The target was a bacterial protein from COG1476 (predicted transcriptional regulators).

Target sequence: MPRRPSTTAVPEHPVRAHRKRHRYTQAELADLSGVSRHTVMAIEQGDYAPSVHLALRIARLLGTTVEDLFGAHPDAQTTPSTDQTPGDPR

Starting nanobody (VHH), numbered sequentially along the chain: QLQLVETGGGLVKPGGSLRLSCVVSGFTAGHYLMAWVRQAPGKELEWVSSIIAVLDEIYYEDSVKGRFTISTDNAKNTLYLQMSSLKPEDTAVYYCARVSGRDKSILYWGQGTQVTVSS

Predicted complex (target, then binder):
Amino acid sequence: MPRRPSTTAVPEHPVRAHRKRHRYTQAELADLSGVSRHTVMAIEQGDYAPSVHLALRIARLLGTTVEDLFGAHPDAQTTPSTDQTPGDPR
Amino acid sequence: QLQLVETGGGLVKPGGSLRLSCVVSGFTAGHYLMAWVRQAPGKELEWVSSIIAVLDEIYYEDSVKGRFTISTDNAKNTLYLQMSSLKPEDTAVYYCARVSGRDKSILYWGQGTQVTVSS
């Protein structure tokens, strides 16, 4: 009988964790941040690095810091912007 | 579940003051774009003032700047509009609203409170 591997639990992105704590839906956070819901979803999945201005606005909306939201992953905040490609793994 | 209840309207002489209150239930008012809008008889809705309290972002219509003050009380989950130097032109039904930040559509609003400025 084959064993099914369990789905690996992916750590929750800090933006998603703080968003839920403040009881924002993705659509609500997007609305207040001036971006699409898909942009918020991509941020929470680690697929999109926001601009500095967007990161600061999200941090203010969530009552925390850019470092708390984005500083835990070494490559997310230091990726050179000139070579940035959507979906680049970190 | 979501409710916005306005109070504090009434009859006041020109030059007088009123404080409107909007008690919010079902969500945290300071986390969203909240607004006061008004409608005079036979006229369209007009924006008066808005606030995103968590961002300290406040807007006033030019005709009310310096006379009206919007604020929130997080402990009471209440939005206020302090009105002073009232003019007959301020006569309207005043509504508290939650507004979309992207397209400025009114998502939720209350039943309104009447303000009448008359000699």
């Amino acid at each position: 009988m084959p064993r099914r591997p369990s789905t690996t639990a992916v750590p929750e992105h800090p933006v998603r964790a703080h968003r839920k704590r403040h009881r924002y839906t993705q659509a609500e956070l997007a609305d207040l941040s001036g971006v699409s819901r898909h942009t918020v979803m991509a941020i929470e999945q680690g697929d999109y690095a926001p601009s500095v201005h967007l990161a600061l606005r999200i941090a203010r909306l969530l009552g925390t810091t850019v470092e708390d939201l984005f500083g835990a992953h070494p490559d997310a905040q230091t990726t050179p912007s000139t070579d940035q490609t959507p979906g680049d793994p970190r | 579940q979501l409710q916005l209840v306005e109070t504090g309207g009434g009859l006041v002489k020109p030059g007088g003051s009123l404080r409107l209150s909007c008690v919010v239930s079902g969500f945290t008012a300071g986390h969203y774009l909240m607004a006061w809008v008004r409608q005079a008889p036979g006229k369209e809705l007009e924006w008066v003032s808005s606030i995103i309290a968590v961002l300290d972002e406040i807007y006033y219509e030019d005709s009310v700047k310096g006379r009206f003050t919007i604020s929130t009380d997080n402990a009471k989950n209440t939005l206020y509009l302090q009105m002073s130097s009232l003019k007959p032109e301020d006569t309207a039904v005043y509504y508290c609203a939650r507004v979309s930040g992207r397209d400025k559509s009114i998502l939720y609003w209350g039943q309104g409170t009447q303000v009448t400025v008359s000699s």

All structures and binding effects described here were computed, and none was measured.

## Round 1: G101I

G101I produced weaker predicted binding than the starting design, which remained the current lead. In the binder's CDR3, G101 had hydrogen bonded through its backbone to target D31. The isoleucine variant could not be placed reliably on the target, possibly because a side chain that branches so near the backbone suited this loop poorly.

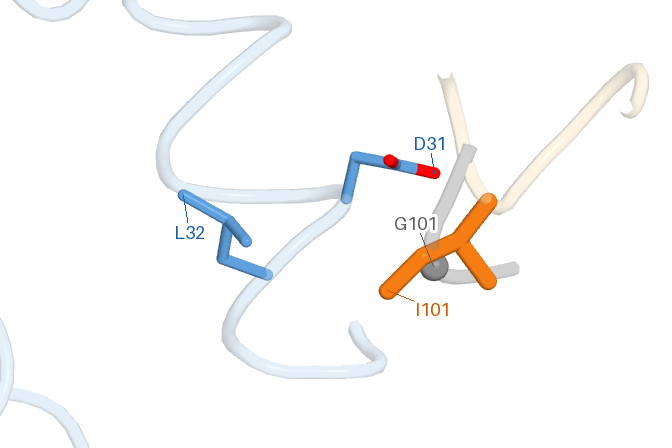
G101I beside target D31 and L32, with the old side chain in gray, the new one in orange and target residues in blue. These views use one predicted model apiece and draw its polar contacts as dashes; the text goes by what most predictions agree on, which may be fewer bonds.

## Round 2: E57Q

The predicted effect of E57Q on binding, judged against the current lead, was a large reduction. Binder E57, in CDR2, had formed a salt bridge with R57 on a target helix, and with glutamine no dependable binding pose emerged. Glutamine has nearly the shape of glutamate but is neutral, which suggested that the charge mattered.

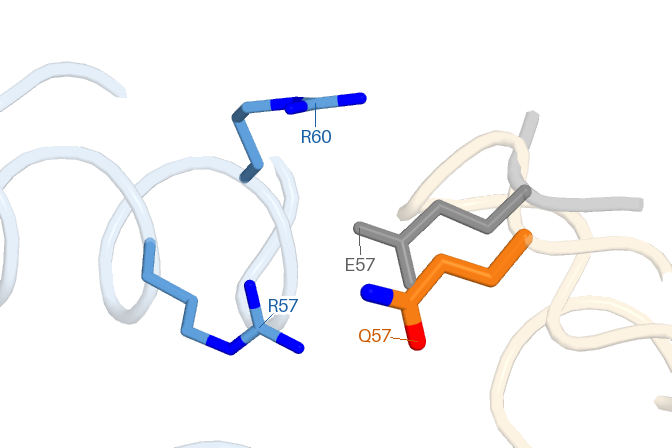
E57Q with target R57 and R60.

## Round 3: E57T

E57T yielded a binder modelled to grip the target far less firmly than the current lead. Threonine is short and uncharged, so it could not reproduce the salt bridge to target R57, and the binder's placement was again uncertain.

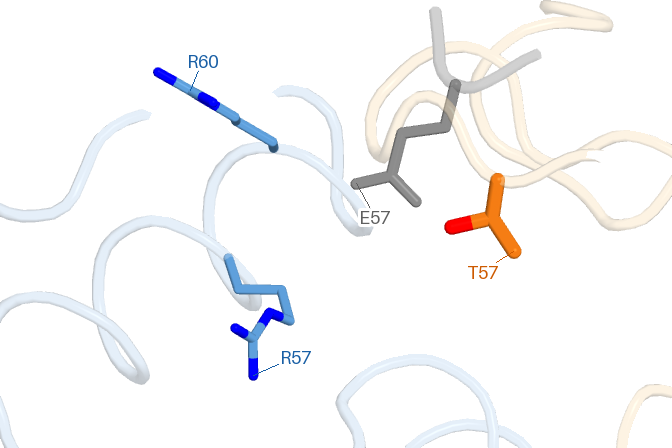
E57T near target R57 and R60.

## Round 4: H31A

The H31A variant was predicted to be about as able to bind as the current lead, and was not kept. In CDR1, H31 had rested against target H22 and Y24. Alanine lost the H22 contact but retained both the packing and the backbone hydrogen bond with Y24, while binder R102 stopped packing against target D31. The histidine ring apparently added little.

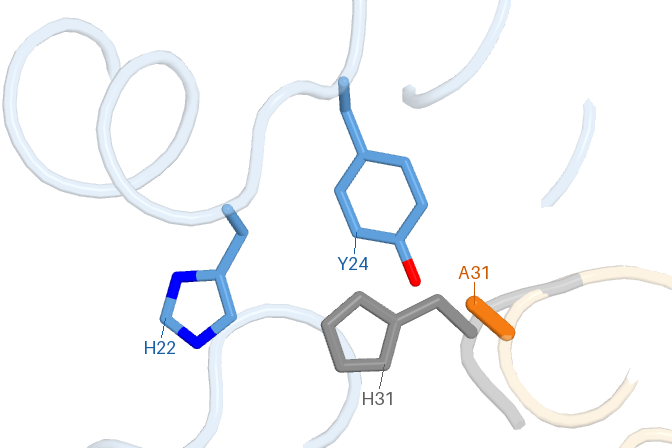
H31A beside target H22 and Y24.

## Round 5: L55Q

L55Q was expected to lower affinity sharply. The CDR2 leucine had lain against the target's helical R60 and L61, with a backbone hydrogen bond to R60. Glutamine gave no trustworthy pose, and its polar amide was probably a poor partner for target L61 and the hydrocarbon stem of R60.

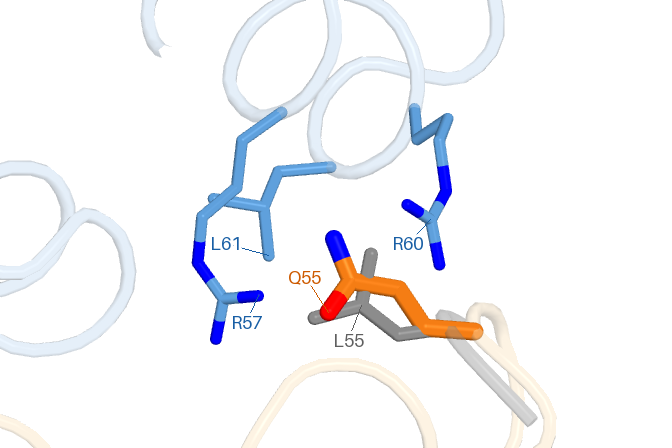
L55Q laid onto the earlier design's pose, with target R57, R60 and L61.

## Round 6: I52T

What I52T produced was much weaker predicted binding. I52, in CDR2, had only grazed target L32 and R57, yet the smaller, more polar threonine left the complex without a reliable arrangement. Such faint contacts did not explain the loss, though isoleucine may have supported the shape of the loop.

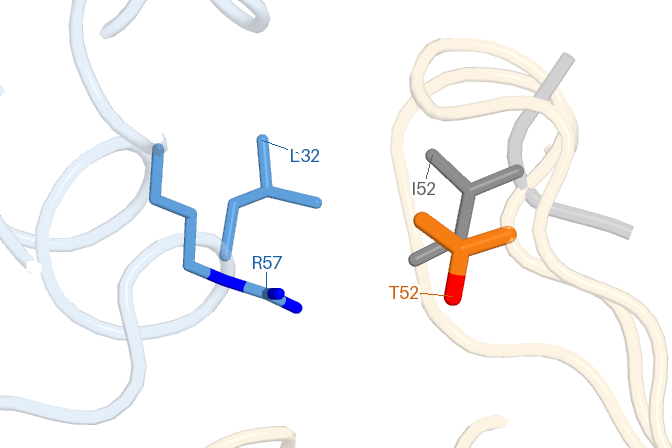
I52T near target L32 and R57.

## Round 7: E57W

Against the current lead, the computed effect of E57W was a steep drop in binding. A bulky, neutral indole replaced the carboxylate that had paired with target R57, and no convincing pose was found. Aromatic rings can stack against arginine, but that did not appear to substitute for the salt bridge.

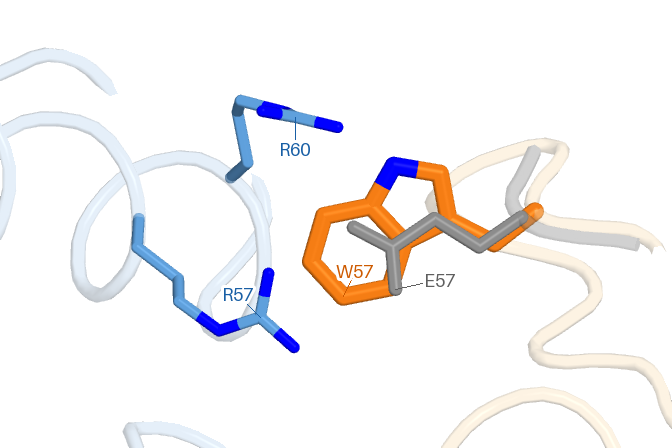
E57W overlaid on the earlier design's pose, with target R57 and R60.

## Round 8: G101Y

G101Y yielded a binder predicted to hold the target far more firmly, and it became the current lead. Tyrosine kept the backbone hydrogen bond to target D31 and added packing against D31, L32, G34 and R57. Next to it, binder R102 gained packing with target G34 and V35. The flat ring probably covered surface that glycine had left bare, in a way that the branched isoleucine could not.

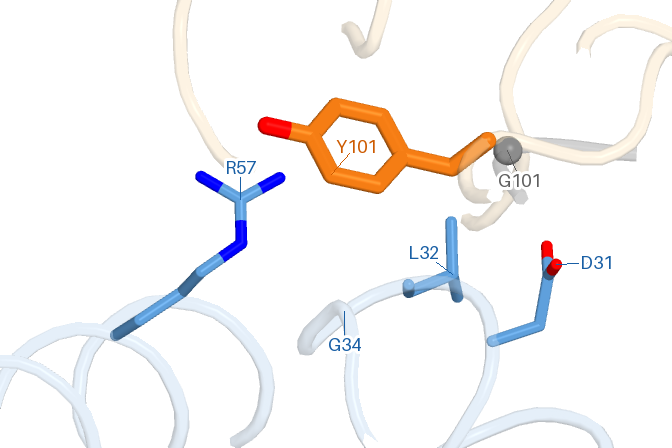
G101Y among target D31, L32, G34 and R57.

## Round 9: L55R

L55R was predicted to leave the binder far less able to bind than the current lead, which now carried Y101. Leucine's contacts with target R60 and L61 gave way to an uncertain pose. As with glutamine, the loss of a nonpolar side chain was a likely cause, perhaps compounded by placing a positive charge near target R57 and R60.

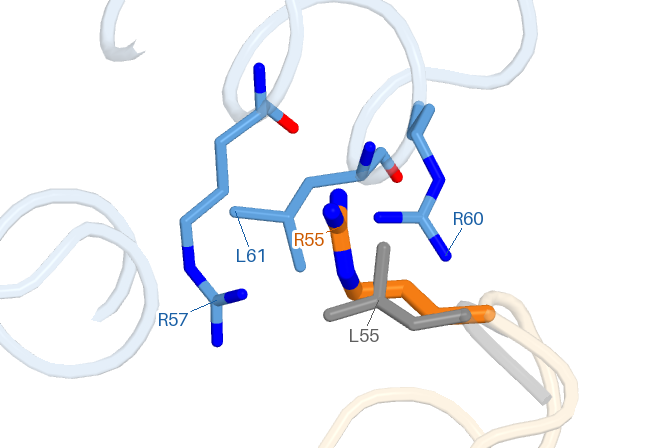
L55R laid onto the earlier design's pose, with target R57, R60 and L61.

## Round 10: R102L

R102L was expected to raise affinity, and it joined Y101 in the current lead. At this CDR3 position, leucine retained the backbone hydrogen bond to target D31 and the packing against D31 and G34. It gave up arginine's contacts with target V35, including a hydrogen bond to that residue's backbone. The contacts alone did not explain the gain, but a shorter, less flexible side chain may have cost less to fix in place.

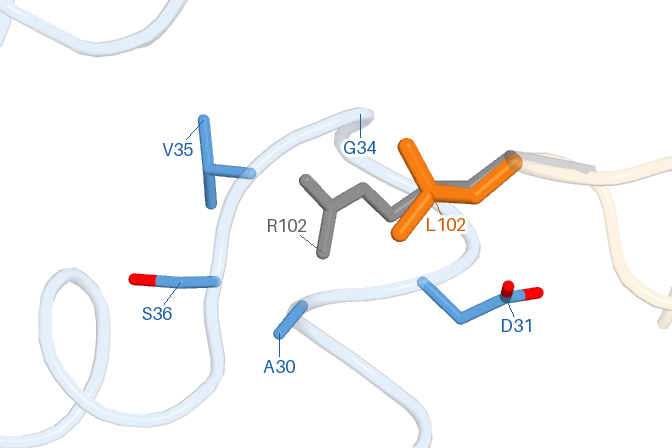
R102L with target A30, D31, G34, V35 and S36.

## Round 11: Y101F

Y101F produced essentially unaltered predicted binding, so tyrosine stayed. Phenylalanine made the same backbone hydrogen bond to target D31 and sat against the same patch of D31, L32, G34 and R57. This pointed to the aromatic ring as the useful part, with the hydroxyl largely dispensable.

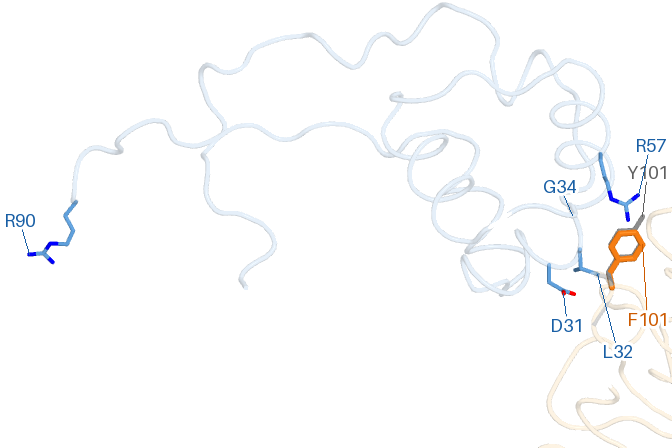
Y101F with target residues including D31, L32, G34 and R57.

## Round 12: E57Y

The modelled effect of E57Y, relative to the current lead, was a large loss of binding. Tyrosine offered target R57 a ring and a hydroxyl but no negative charge, and the variant had no reliable pose. Even with the revised CDR3, the binder seemed to depend on the salt bridge.

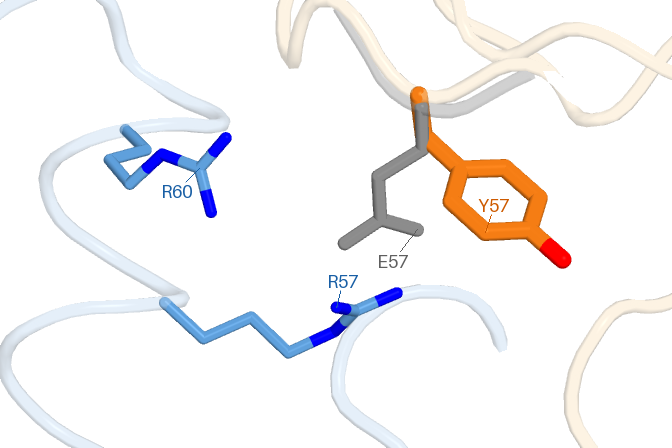
E57Y overlaid on the earlier design's pose, with target R57 and R60.

## Round 13: A29V

A29V gave a binder computed to grip the target about as firmly as the current lead, and it was not carried forward. Neither alanine nor valine at this CDR1 position touched the target consistently, so the extra nonpolar bulk presumably had nothing to engage.

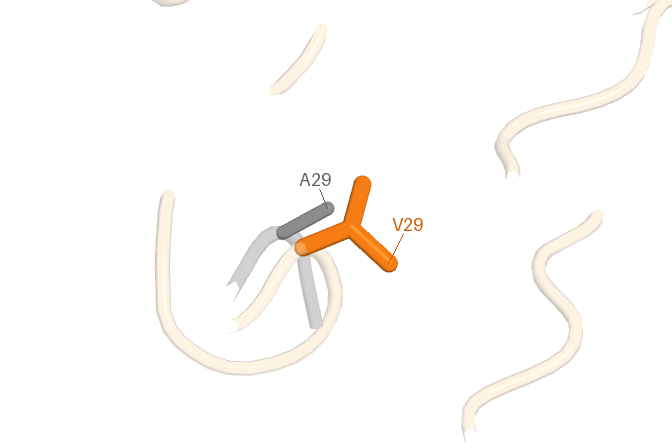
A29V, with no target residue close enough to be drawn.

## Round 14: E57W

E57W, now tried alongside Y101 and L102, was predicted to leave the binder much less able to bind. Exchanging the salt bridge to target R57 for an indole again left the binder's position unresolved. The gains in CDR3 evidently did not compensate.

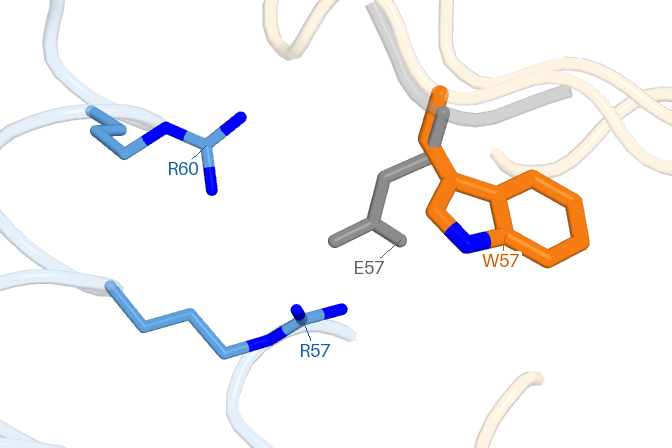
E57W laid onto the earlier design's pose, beside target R57 and R60.

## Round 15: Y101G

Y101G was expected to lower affinity relative to the current lead. Returning to glycine preserved the backbone hydrogen bond to target D31 but removed the ring's packing against D31, L32, G34 and R57. That packing therefore appeared to matter with binder L102 in place too.

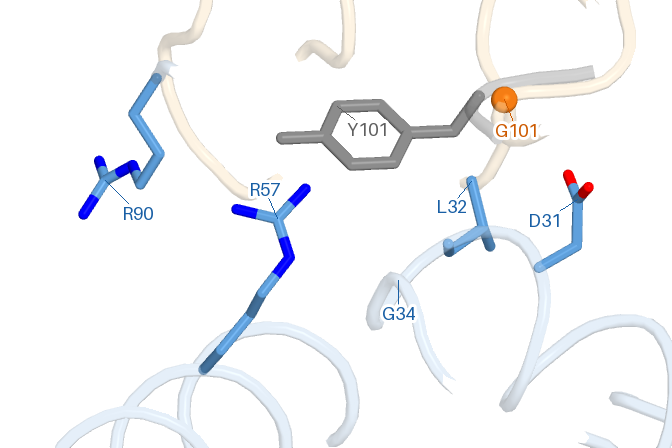
Y101G with target residues including D31, L32, G34 and R57.

## Round 16: Y32A

Y32A produced weaker predicted binding. The CDR1 tyrosine had packed against target Y24 and E28 and hydrogen bonded to E28, whereas alanine merely brushed target L32.

The changes spread across the interface. Binder H31 and L55 lost their backbone hydrogen bonds to target Y24 and R60, respectively, and binder R98 lost its salt bridge with target E28. New contacts from binder H31, I52 and Y101, to target R23, L32 and R57 in that order, did not make up the difference. The ring at position 32 may have helped seat all three loops.

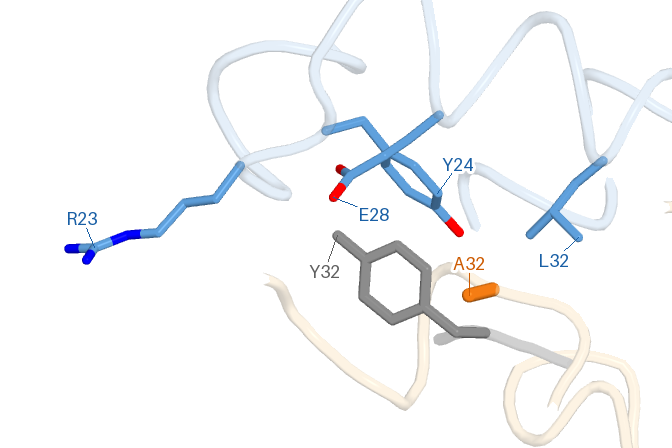
Y32A with target R23, Y24, E28 and L32.

## Round 17: H31R

The predicted effect of H31R on binding was an improvement, and the mutation was added to the current lead. Arginine kept histidine's packing against target H22 and Y24 and the backbone hydrogen bond to Y24. It also formed new hydrogen bonds to H22, Y24 and the backbone of target L61. Its long reach and multiple hydrogen bond donors probably let it link these neighboring parts of the target surface.

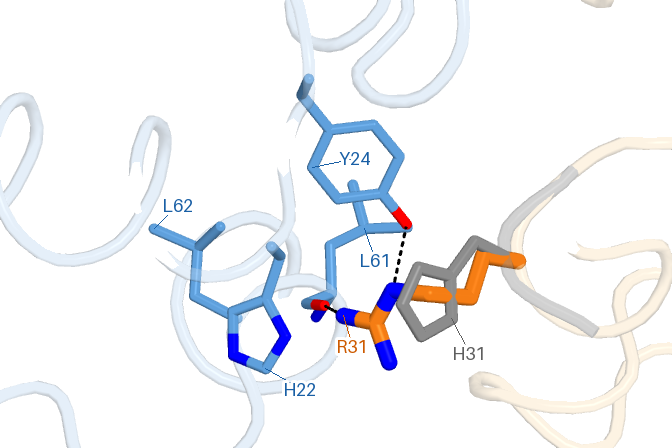
H31R among target H22, Y24, L61 and L62.

## Round 18: Y32F

Y32F yielded a binder modelled to hold the target about as firmly as the current lead, so Y32 was retained. Phenylalanine preserved the packing, which by now involved target L32 as well as Y24 and E28, and lost only the hydrogen bond to E28. Taken with Y32A, this suggested that the ring mattered more than its hydroxyl.

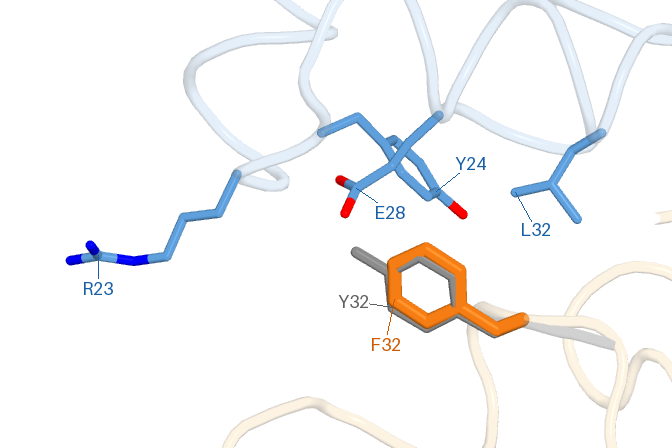
Y32F beside target R23, Y24, E28 and L32.

## Round 19: R31L

The R31L variant was predicted to be less able to bind than the current lead, and arginine stayed. Leucine still lay against target H22 and Y24 and kept the backbone hydrogen bond to Y24, but could not make arginine's additional bonds to H22, Y24 and L61. Binder Y32 also lost its packing with target L32. Arginine's advantage thus seemed to come from its polar tip.

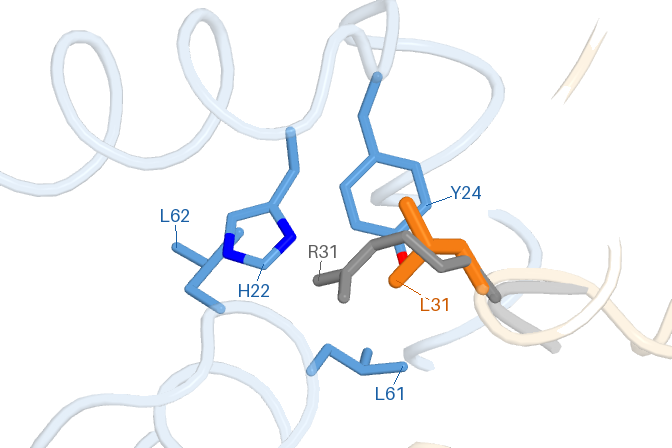
R31L with target H22, Y24, L61 and L62.

## Final design

The best design combined H31R+G101Y+R102L. It was predicted to bind far better than the starting design, and its interface was modelled with confidence.

Final sequence: QLQLVETGGGLVKPGGSLRLSCVVSGFTAGRYLMAWVRQAPGKELEWVSSIIAVLDEIYYEDSVKGRFTISTDNAKNTLYLQMSSLKPEDTAVYYCARVSYLDKSILYWGQGTQVTVSS

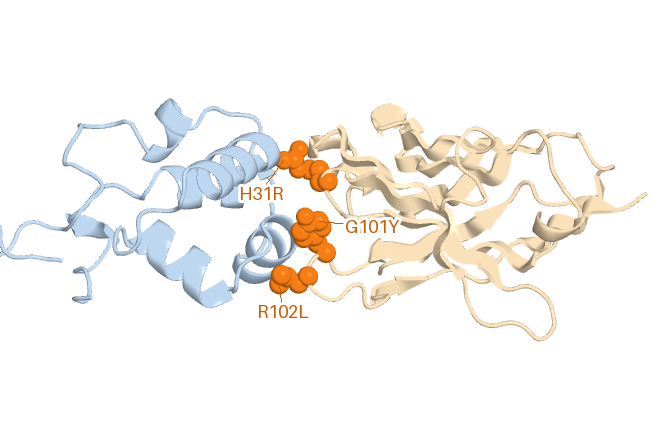
The whole final complex, with the target in pale blue, the binder in pale orange and the side chains that differ from the start as orange spheres.

## What the predictions favored

In the binder's CDR1, the predictions favored arginine at 31, hydrogen bonding to target H22, Y24 and L61, and an aromatic ring at 32 against target Y24, E28 and L32. In CDR2, they favored negatively charged E57 opposite target R57, nonpolar L55 against target R60 and L61, and isoleucine at 52.

In CDR3, they favored tyrosine or phenylalanine at 101, covering target D31, L32, G34 and R57, and leucine over arginine at 102. Both positions bonded to target D31 through their backbones. Binder S100 also hydrogen bonded to D31, and binder R98 paired with target E28, though neither binder residue was varied.

The changes to avoid most were in CDR2, where neutral replacements at 57, polar or positive ones at 55, and threonine at 52 all caused large predicted losses. Smaller but clear penalties came with alanine at 32, glycine or isoleucine at 101, and leucine in place of arginine at 31.